Researcher: One aspartate stands out on our target, an autoinducer binding domain-containing protein from Ruegeria: it sits in a helix, hydrogen-bonded to the backbone of a nanobody loop.

The target sequence is: MNALSLFTLDLLEQLSLRHDDQERWEFTLDRLAEIGFNALNMLCFTPDTGTIHWVRSSMSKGWLNRYDSEGYAEADPMLAQVQNGKESLYVQAASLNPADGHSDKALGLNYDLEKAGYIHLYSLVVHCPNNEAKLVVLSSN

The starting nanobody is: EVQLVESGGGVVQPGGSLRLSCVASRIGLFIPRMAWYRQTPGNQRDWLATIGLFGGTKYADSVKGRFTVSRDNAKNTVYLQMNSLRPEDTALYYCRDETHGYWGQGTLVTVSS

Folding the sequences together gives this model.
């Protein structure tokens, strides 16, 4: 509890000293890796319309290419959060039961996440001024 | 509702180049997966290229190495750069929102001497 609080305060302080977006991104990734996270996805959107403004990911290029080529965005429950207003979500890779009526793309995404090394995925919507929000997704193995 | 507007078509000689653009008309709308297709009279629309949420691309064998799809998220625009054009590339070119299934109206490309 105290160690996590100190980690969070130090991260916020060190980010406040950096103005370069790439430097802030890389520093954040390094600090998250210290506590067991192997990837960060961020997606900026307008909550009222669900319009996505930008996306950034630290996941492997090979996995992101496969995600795109298989069309997994169409079945991604974390992109659905942008539309349905759900504030947080946990996804475990390779956990969906094929008998539960999931689409082929939903099953494919869920099992390919395991193969790509992203086993536990945690998302949170962070609301910002000016009707903006960020979907923040952390993953671990 | 998404409205897609293609532009950049025209007449070009064999070996020439064109760049097509596709703009999603709703302000601020980002479409995770976009594709280019083409159609000649009497035929089905042929898939050419796809670009995804993270910029991953895929191409039909008939255009690989000659055509390049890219996107500019700030302009909400997807491009198709077409190089080394051949008469058989003459067609009506469409962009498609692969996420929601919407089609643009098309832009005509004619490759002829």
């Amino acid at each position: 509890m105290n160690a996590l609080s100190l980690f969070t305060l130090d991260l916020l302080e060190q980010l406040s000293l950096r103005h370069d977006d790439q430097e802030r991104w890389e520093f954040t990734l390094d600090r998250l890796a210290e506590i067991g996270f192997n990837a960060l996805n961020m997606l900026c959107f307008t909550p009222d319309t669900g319009t996505i403004h930008w996306v950034r990911s630290s996941m492997s290029k090979g996995w992101l290419n496969r995600y795109d080529s298989e069309g997994y965005a169409e079945a991604d429950p974390m992109l659905a959060q942008v539309q349905n207003g759900k504030e947080s979500l946990y996804v475990q890779a390779a956990s969906l039961n094929p008998a539960d009526g999931h689409s082929d793309k939903a099953l494919g995404l869920n099992y390919d996440l395991e193969k790509a090394g992203y086993i536990h995925l945690y998302s949170l919507v962070v609301h910002c001024p000016n009707n903006e929000a960020k979907l923040v997704v952390l993953s671990s193995n | 509702e998404v409205q897609l507007v293609e532009s950049g078509g025209g007449v070009v000689q064999p070996g020439g180049s064109l760049r097509l653009s596709c703009v999603a008309s709703r302000i601020g709308l980002f479409i995770p997966r976009m594709a280019w297709y083409r159609q000649t009279p009497g035929n089905q629309r042929d898939w050419l290229a796809t670009i995804g949420l993270f910029g991953g691309t895929k191409y039909a064998d008939s255009v690989k190495g000659r055509f390049t799809v890219s996107r500019d998220n700030a302009k909400n625009t997807v491009y198709l750069q077409m190089n080394s054009l051949r008469p058989e590339d003459t067609a009506l070119y469409y962009c498609r929102d692969e996420t929601h299934g919407y089609w643009g109206q098309g832009t005509l490309v004619t490759v002829s001497s």

Modeller: Every structure and binding outcome here is computed, and none is measured. Numbering runs sequentially along each chain, without an antibody scheme. That aspartate is Asp68, and the loop is the binder's CDR2, from Leu53 to Gly56. The binder's CDR1 reaches target residues including Ile52, Ala73 and Glu74.

Researcher: In CDR3, the binder's Glu98 only grazes target Glu74. With arginine in place of Glu98, would binding get stronger?

Modeller: No, predicted binding stays about the same, so the starting design remains the current lead. Arginine also just brushes Glu74, probably too lightly for the charge reversal to matter.

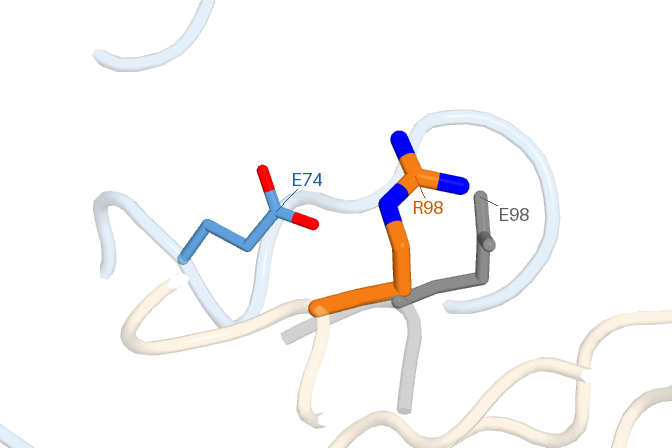
Arginine in place of Glu98 near target Glu74, with the old side chain gray, the new one orange and the target blue. Only one of the repeated predictions is pictured each time, with dashes for its possible hydrogen bonds; the discussion ignores those that don't recur across predictions.

Researcher: In CDR1, Phe30 rests on target Ile52, while CDR2's Gly52 skims target Asp68. What is expected from isoleucine in place of Phe30 together with tryptophan in place of Gly52?

Modeller: Binding is likely to be greatly impaired, and neither mutation is kept. No reliable pose emerges. Tryptophan may crowd the loop beside Asp68, but this design cannot separate the two effects.

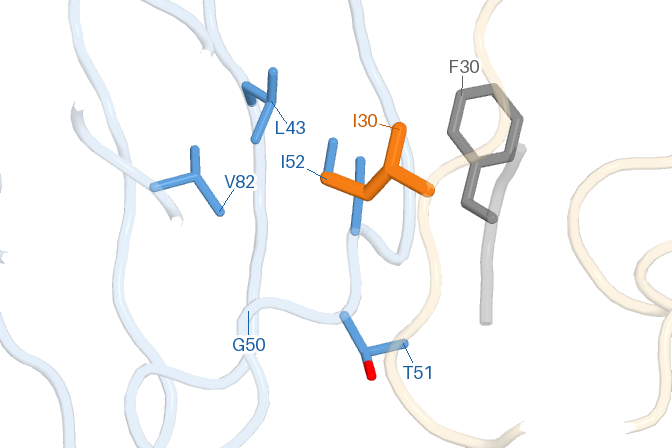
Isoleucine in place of Phe30, laid onto the earlier design's pose, near target Leu43, Ile52 and Val82.

Researcher: CDR1's Pro32 touches target Ala73. Should leucine in place of Pro32 go into affinity maturation?

Modeller: Yes, it is predicted to boost binding, and this becomes the current lead. Leucine keeps Ala73 and reaches target Leu79, which the binder's Leu53 gives up. The binder's Phe30 also gains target Val82 and Gln83. A longer nonpolar side chain seems to suit this hydrophobic patch.

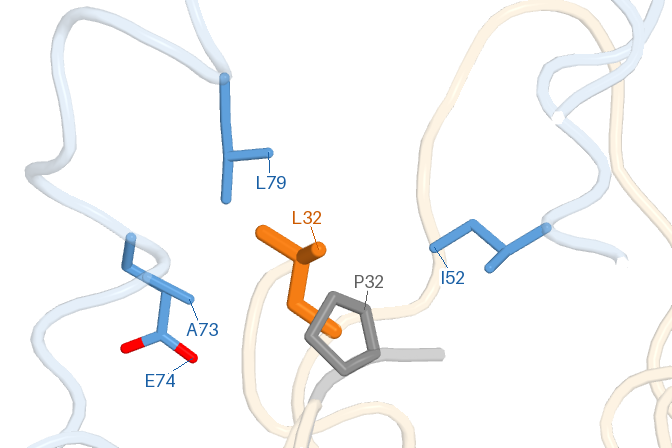
Leucine in place of Pro32, with target Ile52, Ala73, Glu74 and Leu79.

Researcher: CDR2's Phe54 lies against target Val55, Ser57, Leu64, Tyr67 and Asp68. Would isoleucine in place of Phe54 strengthen binding?

Modeller: No, it is predicted to weaken, so phenylalanine stays. Isoleucine retains the helix contacts and the backbone hydrogen bond to Asp68, but misses Val55 and Ser57 on the strand. It is probably too short to span both surfaces as the ring does.

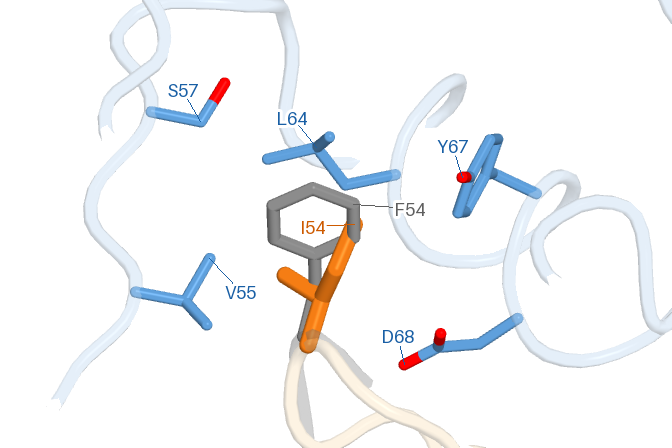
Isoleucine in place of Phe54, with target Val55, Ser57, Leu64, Tyr67 and Asp68.

Researcher: The binder's Phe30 now touches target Leu43, Phe45, Gly50, Ile52, Leu79, Val82 and Gln83, and its Phe54 spans strand and helix. What is the outlook for proline in place of Phe30 plus tyrosine in place of Phe54?

Modeller: Predicted binding improves, and both enter the current lead. Proline covers only Ile52, Val82 and Gln83, while tyrosine keeps the old ring's partners. The binder's Leu53 gains contact with target Ile52, Val55 and Leu79, so the loops may settle better together. Neither mutation can take the credit alone.

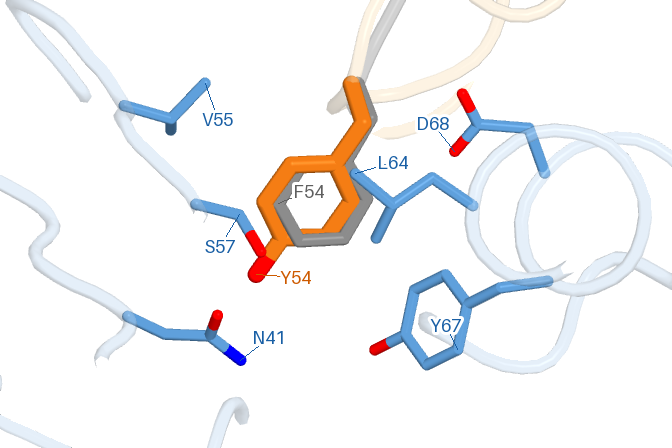
Tyrosine in place of Phe54, with target Asn41, Val55, Ser57, Leu64 and Tyr67.

Researcher: CDR3's Thr99 touches target Glu74 and hydrogen-bonds to it. Is arginine in place of Thr99 worth carrying forward?

Modeller: No, it is expected to undermine binding. Arginine still touches Glu74, but loses the hydrogen bond and forms no salt bridge. A well-placed hydroxyl apparently offers more here than an opposite charge on a long, flexible chain.

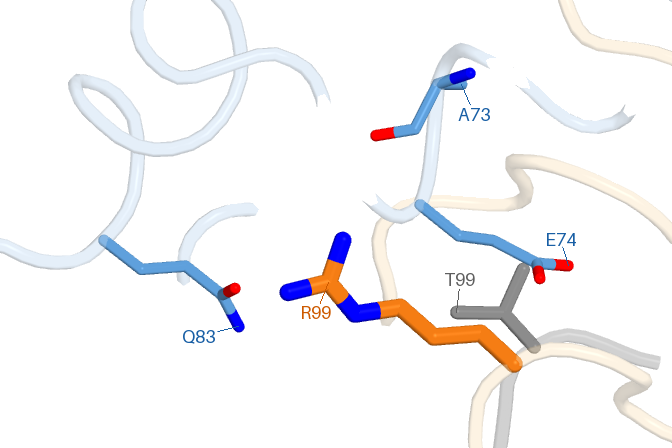
Arginine in place of Thr99, with target Ala73, Glu74 and Gln83.

Researcher: The binder's Leu53 nestles against target Ile52, Val55 and Leu79, its backbone bonded to Asp68. Would alanine in place of Leu53 tighten binding?

Modeller: No, predicted binding is much weaker, and leucine stays. There is no dependable pose to inspect, but a methyl group presumably leaves that hydrophobic surface poorly covered.

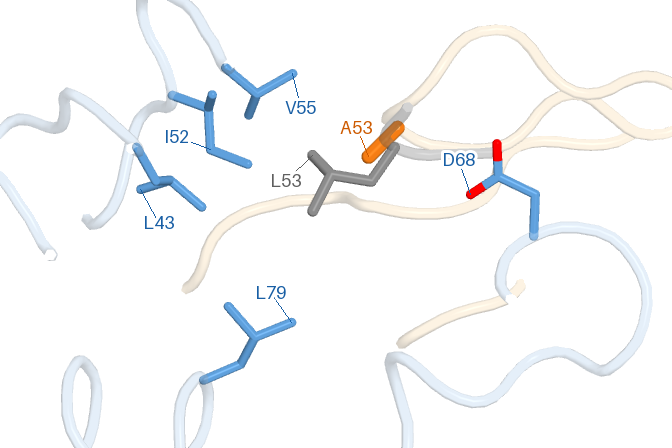
Alanine in place of Leu53, with target Leu43, Ile52, Val55, Asp68 and Leu79.

Researcher: The binder's Leu32 contacts target Ala73 and Leu79. How should phenylalanine in place of Leu32 compare with the current lead?

Modeller: Modelled binding improves, so this design takes over. The ring keeps both partners and adds target Ile52 and Glu74. Its broader face probably fills the patch better, outweighing a lost backbone hydrogen bond between binder Ala74 and target His53.

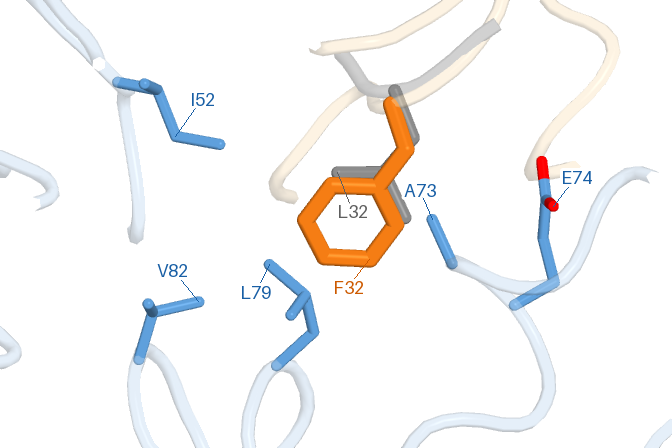
Phenylalanine in place of Leu32, with target Ile52, Ala73, Glu74 and Leu79.

Researcher: The binder's Tyr54 meets target Val55, Ser57, Leu64, Tyr67 and Asp68. Should isoleucine in place of Tyr54 be adopted?

Modeller: No, it sharply undermines predicted binding. Once again isoleucine holds the helix and loses Val55 and Ser57, supporting the idea that this position needs an aromatic ring's reach.

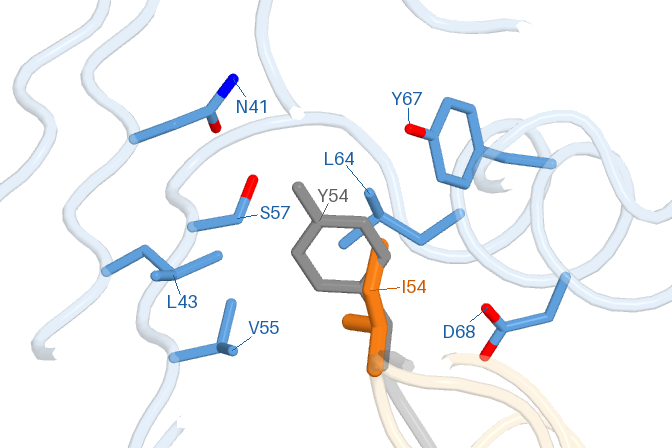
Isoleucine in place of Tyr54, with target Val55, Ser57, Leu64, Tyr67 and Asp68.

Researcher: The binder's Leu53 now sits against target Leu43, Ile52 and Leu79. With tyrosine in place of Leu53, would binding get stronger?

Modeller: No, it is predicted to weaken greatly, so leucine remains. The complex has no trustworthy pose. Tyrosine may be too bulky or polar; taken with alanine, that suggests a space suited to a medium-sized aliphatic side chain.

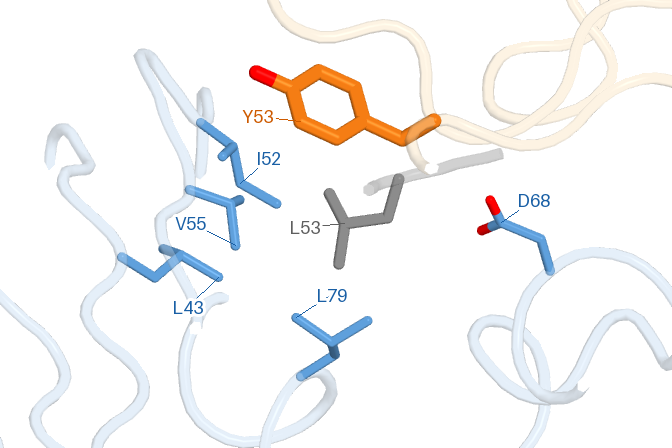
Tyrosine in place of Leu53, with target Leu43, Ile52, Val55, Asp68 and Leu79.

Researcher: CDR1's Gly28 makes a backbone hydrogen bond to target Gln83. What is expected of leucine in place of Gly28?

Modeller: Binding is predicted to improve, making this the current lead. Leucine loses that bond and only brushes target Asp48 and Thr49, so its own contacts do not explain the gain. The neighbouring binder residue Ile27 now meets target Thr51, which may reflect a better-seated loop.

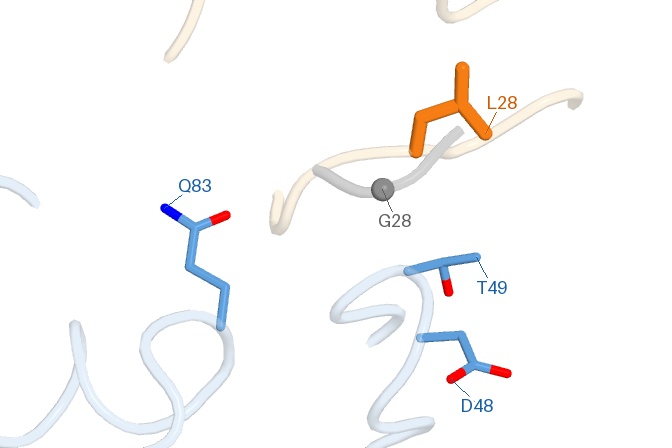
Leucine in place of Gly28, with target Asp48, Thr49 and Gln83.

Researcher: The binder's Gly52 hardly contacts target Asp68. Does glutamine in place of Gly52 belong in affinity maturation?

Modeller: No, computed binding suffers badly. Glutamine leans on Asp68 and hydrogen-bonds to its backbone, but the binder's Leu53 loses its own bond to Asp68 and its contacts with target Leu43 and Ile52. The added side chain seems to displace its neighbour.

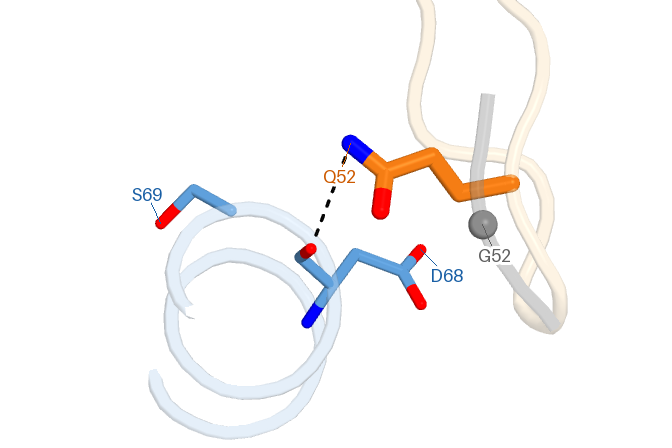
Glutamine in place of Gly52, with target Asp68 and Ser69.

Researcher: The binder's Tyr54 still bridges target Val55 and Ser57 to the Asp68 helix. Would phenylalanine in place of Tyr54 strengthen binding?

Modeller: No, predicted binding is about the same, and tyrosine stays. Phenylalanine makes the same contacts, so the hydroxyl looks dispensable. That hints that the binder's Pro30 drove the earlier paired gain, though the surrounding sequence has since changed.

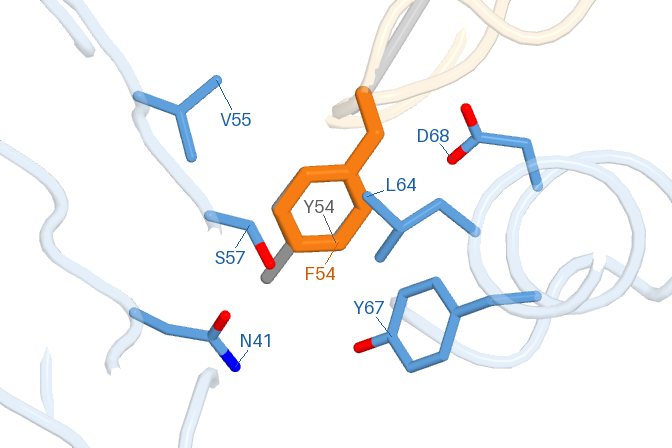
Phenylalanine in place of Tyr54, with target Val55, Ser57, Leu64, Tyr67 and Asp68.

Researcher: Given the binder's glancing contact with target Asp68 at Gly52, what is the outlook for glutamate in place of Gly52?

Modeller: Binding is expected to be severely impaired, so glycine stays. Glutamate presses a negative charge against Asp68. The binder's Leu53 again loses target Leu43 and Ile52, and its Leu29 loses a backbone bond to target Thr49. Repulsion may contribute, but neutral glutamine also fares poorly, so crowding is the likelier shared cause.

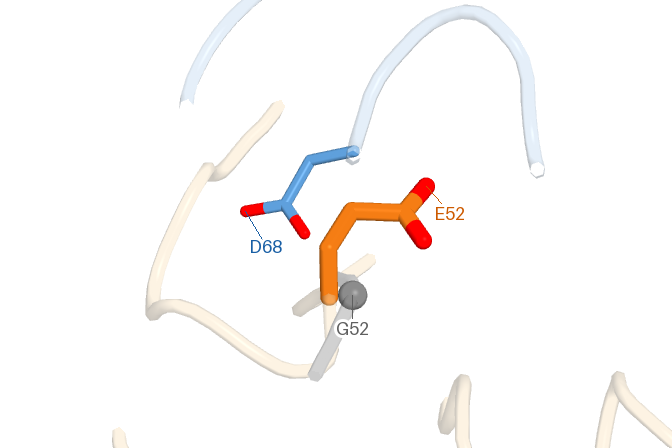
Glutamate in place of Gly52, with target Asp68.

Researcher: CDR2's Gly56 hydrogen-bonds through its backbone to target Asp68. Should lysine in place of Gly56 go forward?

Modeller: No, it is predicted to undermine binding heavily. Lysine keeps the bond and touches target Asn65 and Asp68, without a salt bridge, while the binder's Leu53 leaves target Leu43 and Ile52. Glycine may permit a loop shape that lysine disturbs.

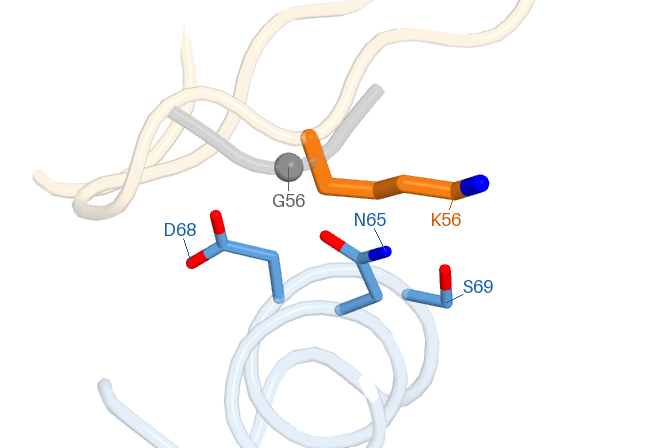
Lysine in place of Gly56, with target Asn65, Asp68 and Ser69.

Researcher: The binder's Pro30 rests on target Gly50, Val82 and Gln83. Would serine in place of Pro30 give stronger binding?

Modeller: No, modelled binding weakens, and proline is retained. Serine keeps Gln83 and hydrogen-bonds to the backbone of Gly50, but loses Val82. Proline's nonpolar ring and rigidity are probably worth more than the new bond.

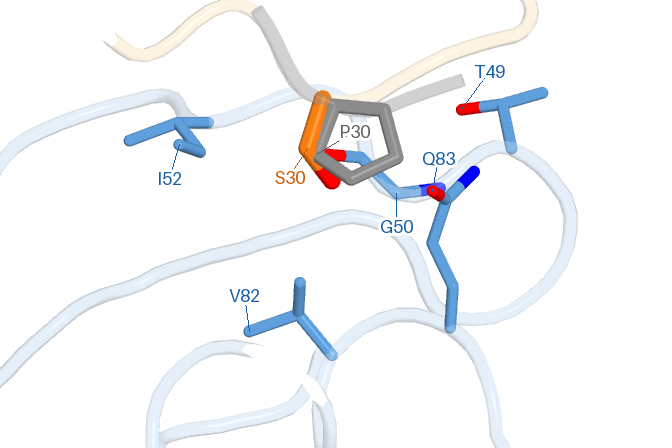
Serine in place of Pro30, with target Gly50, Ile52, Val82 and Gln83.

Researcher: CDR1's Ile27 leans on target Thr51. How should serine in place of Ile27 compare?

Modeller: Predicted binding is impaired, so the current lead stands. Serine only skims target Thr49 and Thr51. It is probably too small and polar to cover this target loop as isoleucine does.

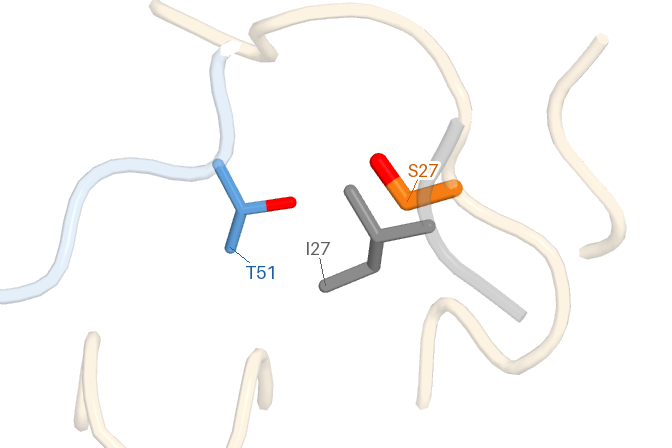
Serine in place of Ile27, with target Thr51.

Researcher: CDR1's Arg33 forms a salt bridge with target Glu74, but also lies near the target's positive Lys105. Should glutamate in place of Arg33 be included?

Modeller: No, expected binding falls steeply. The salt bridge gives way to neighbouring negative charges, and the binder's Thr99 loses its hydrogen bond and contact with Glu74. Repulsion there seems to outweigh any relief near Lys105.

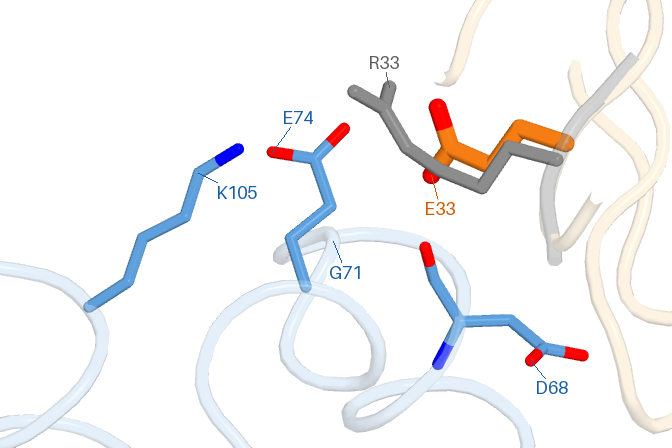
Glutamate in place of Arg33, with target Asp68, Gly71, Glu74 and Lys105.

Researcher: Which design comes out best overall?

Modeller: The one with leucine in place of Gly28, proline in place of Phe30, phenylalanine in place of Pro32 and tyrosine in place of Phe54. It is predicted to bind far better than the start, and its interface is modelled with confidence.

Its sequence is: EVQLVESGGGVVQPGGSLRLSCVASRILLPIFRMAWYRQTPGNQRDWLATIGLYGGTKYADSVKGRFTVSRDNAKNTVYLQMNSLRPEDTALYYCRDETHGYWGQGTLVTVSS

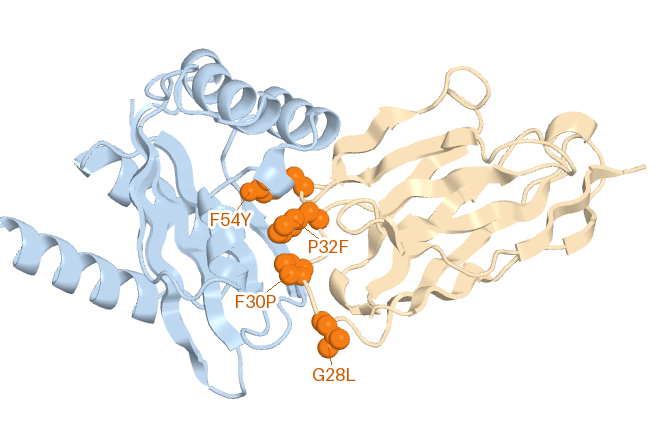
The whole final complex, with the target pale blue, the binder pale orange and side chains that differ from the start as orange spheres.

Researcher: What does this target want from a binder?

Modeller: The predictions favor a CDR2 whose backbone, from positions 53 to 56, hydrogen-bonds to target Asp68, with glycines at binder positions 52 and 56. They favor leucine at 53 against target Leu43, Ile52 and Leu79, and tyrosine or phenylalanine at 54 to span strand and helix.

In CDR1, they favor phenylalanine at 32 over target Ile52, Ala73 and Leu79, proline at 30 against target Val82, and isoleucine at 27 on target Thr51, with leucine at 28 perhaps helping indirectly. Target Glu74 is best served by the binder's Arg33 and Thr99 together.

They argue against long side chains at those CDR2 glycines, alanine or tyrosine at binder position 53, losing the ring at 54, serine at 27 or 30, an acid at 33 and arginine at 99. A new hydrogen bond or a seemingly complementary charge is a poor predicted trade here when it costs existing hydrophobic contact.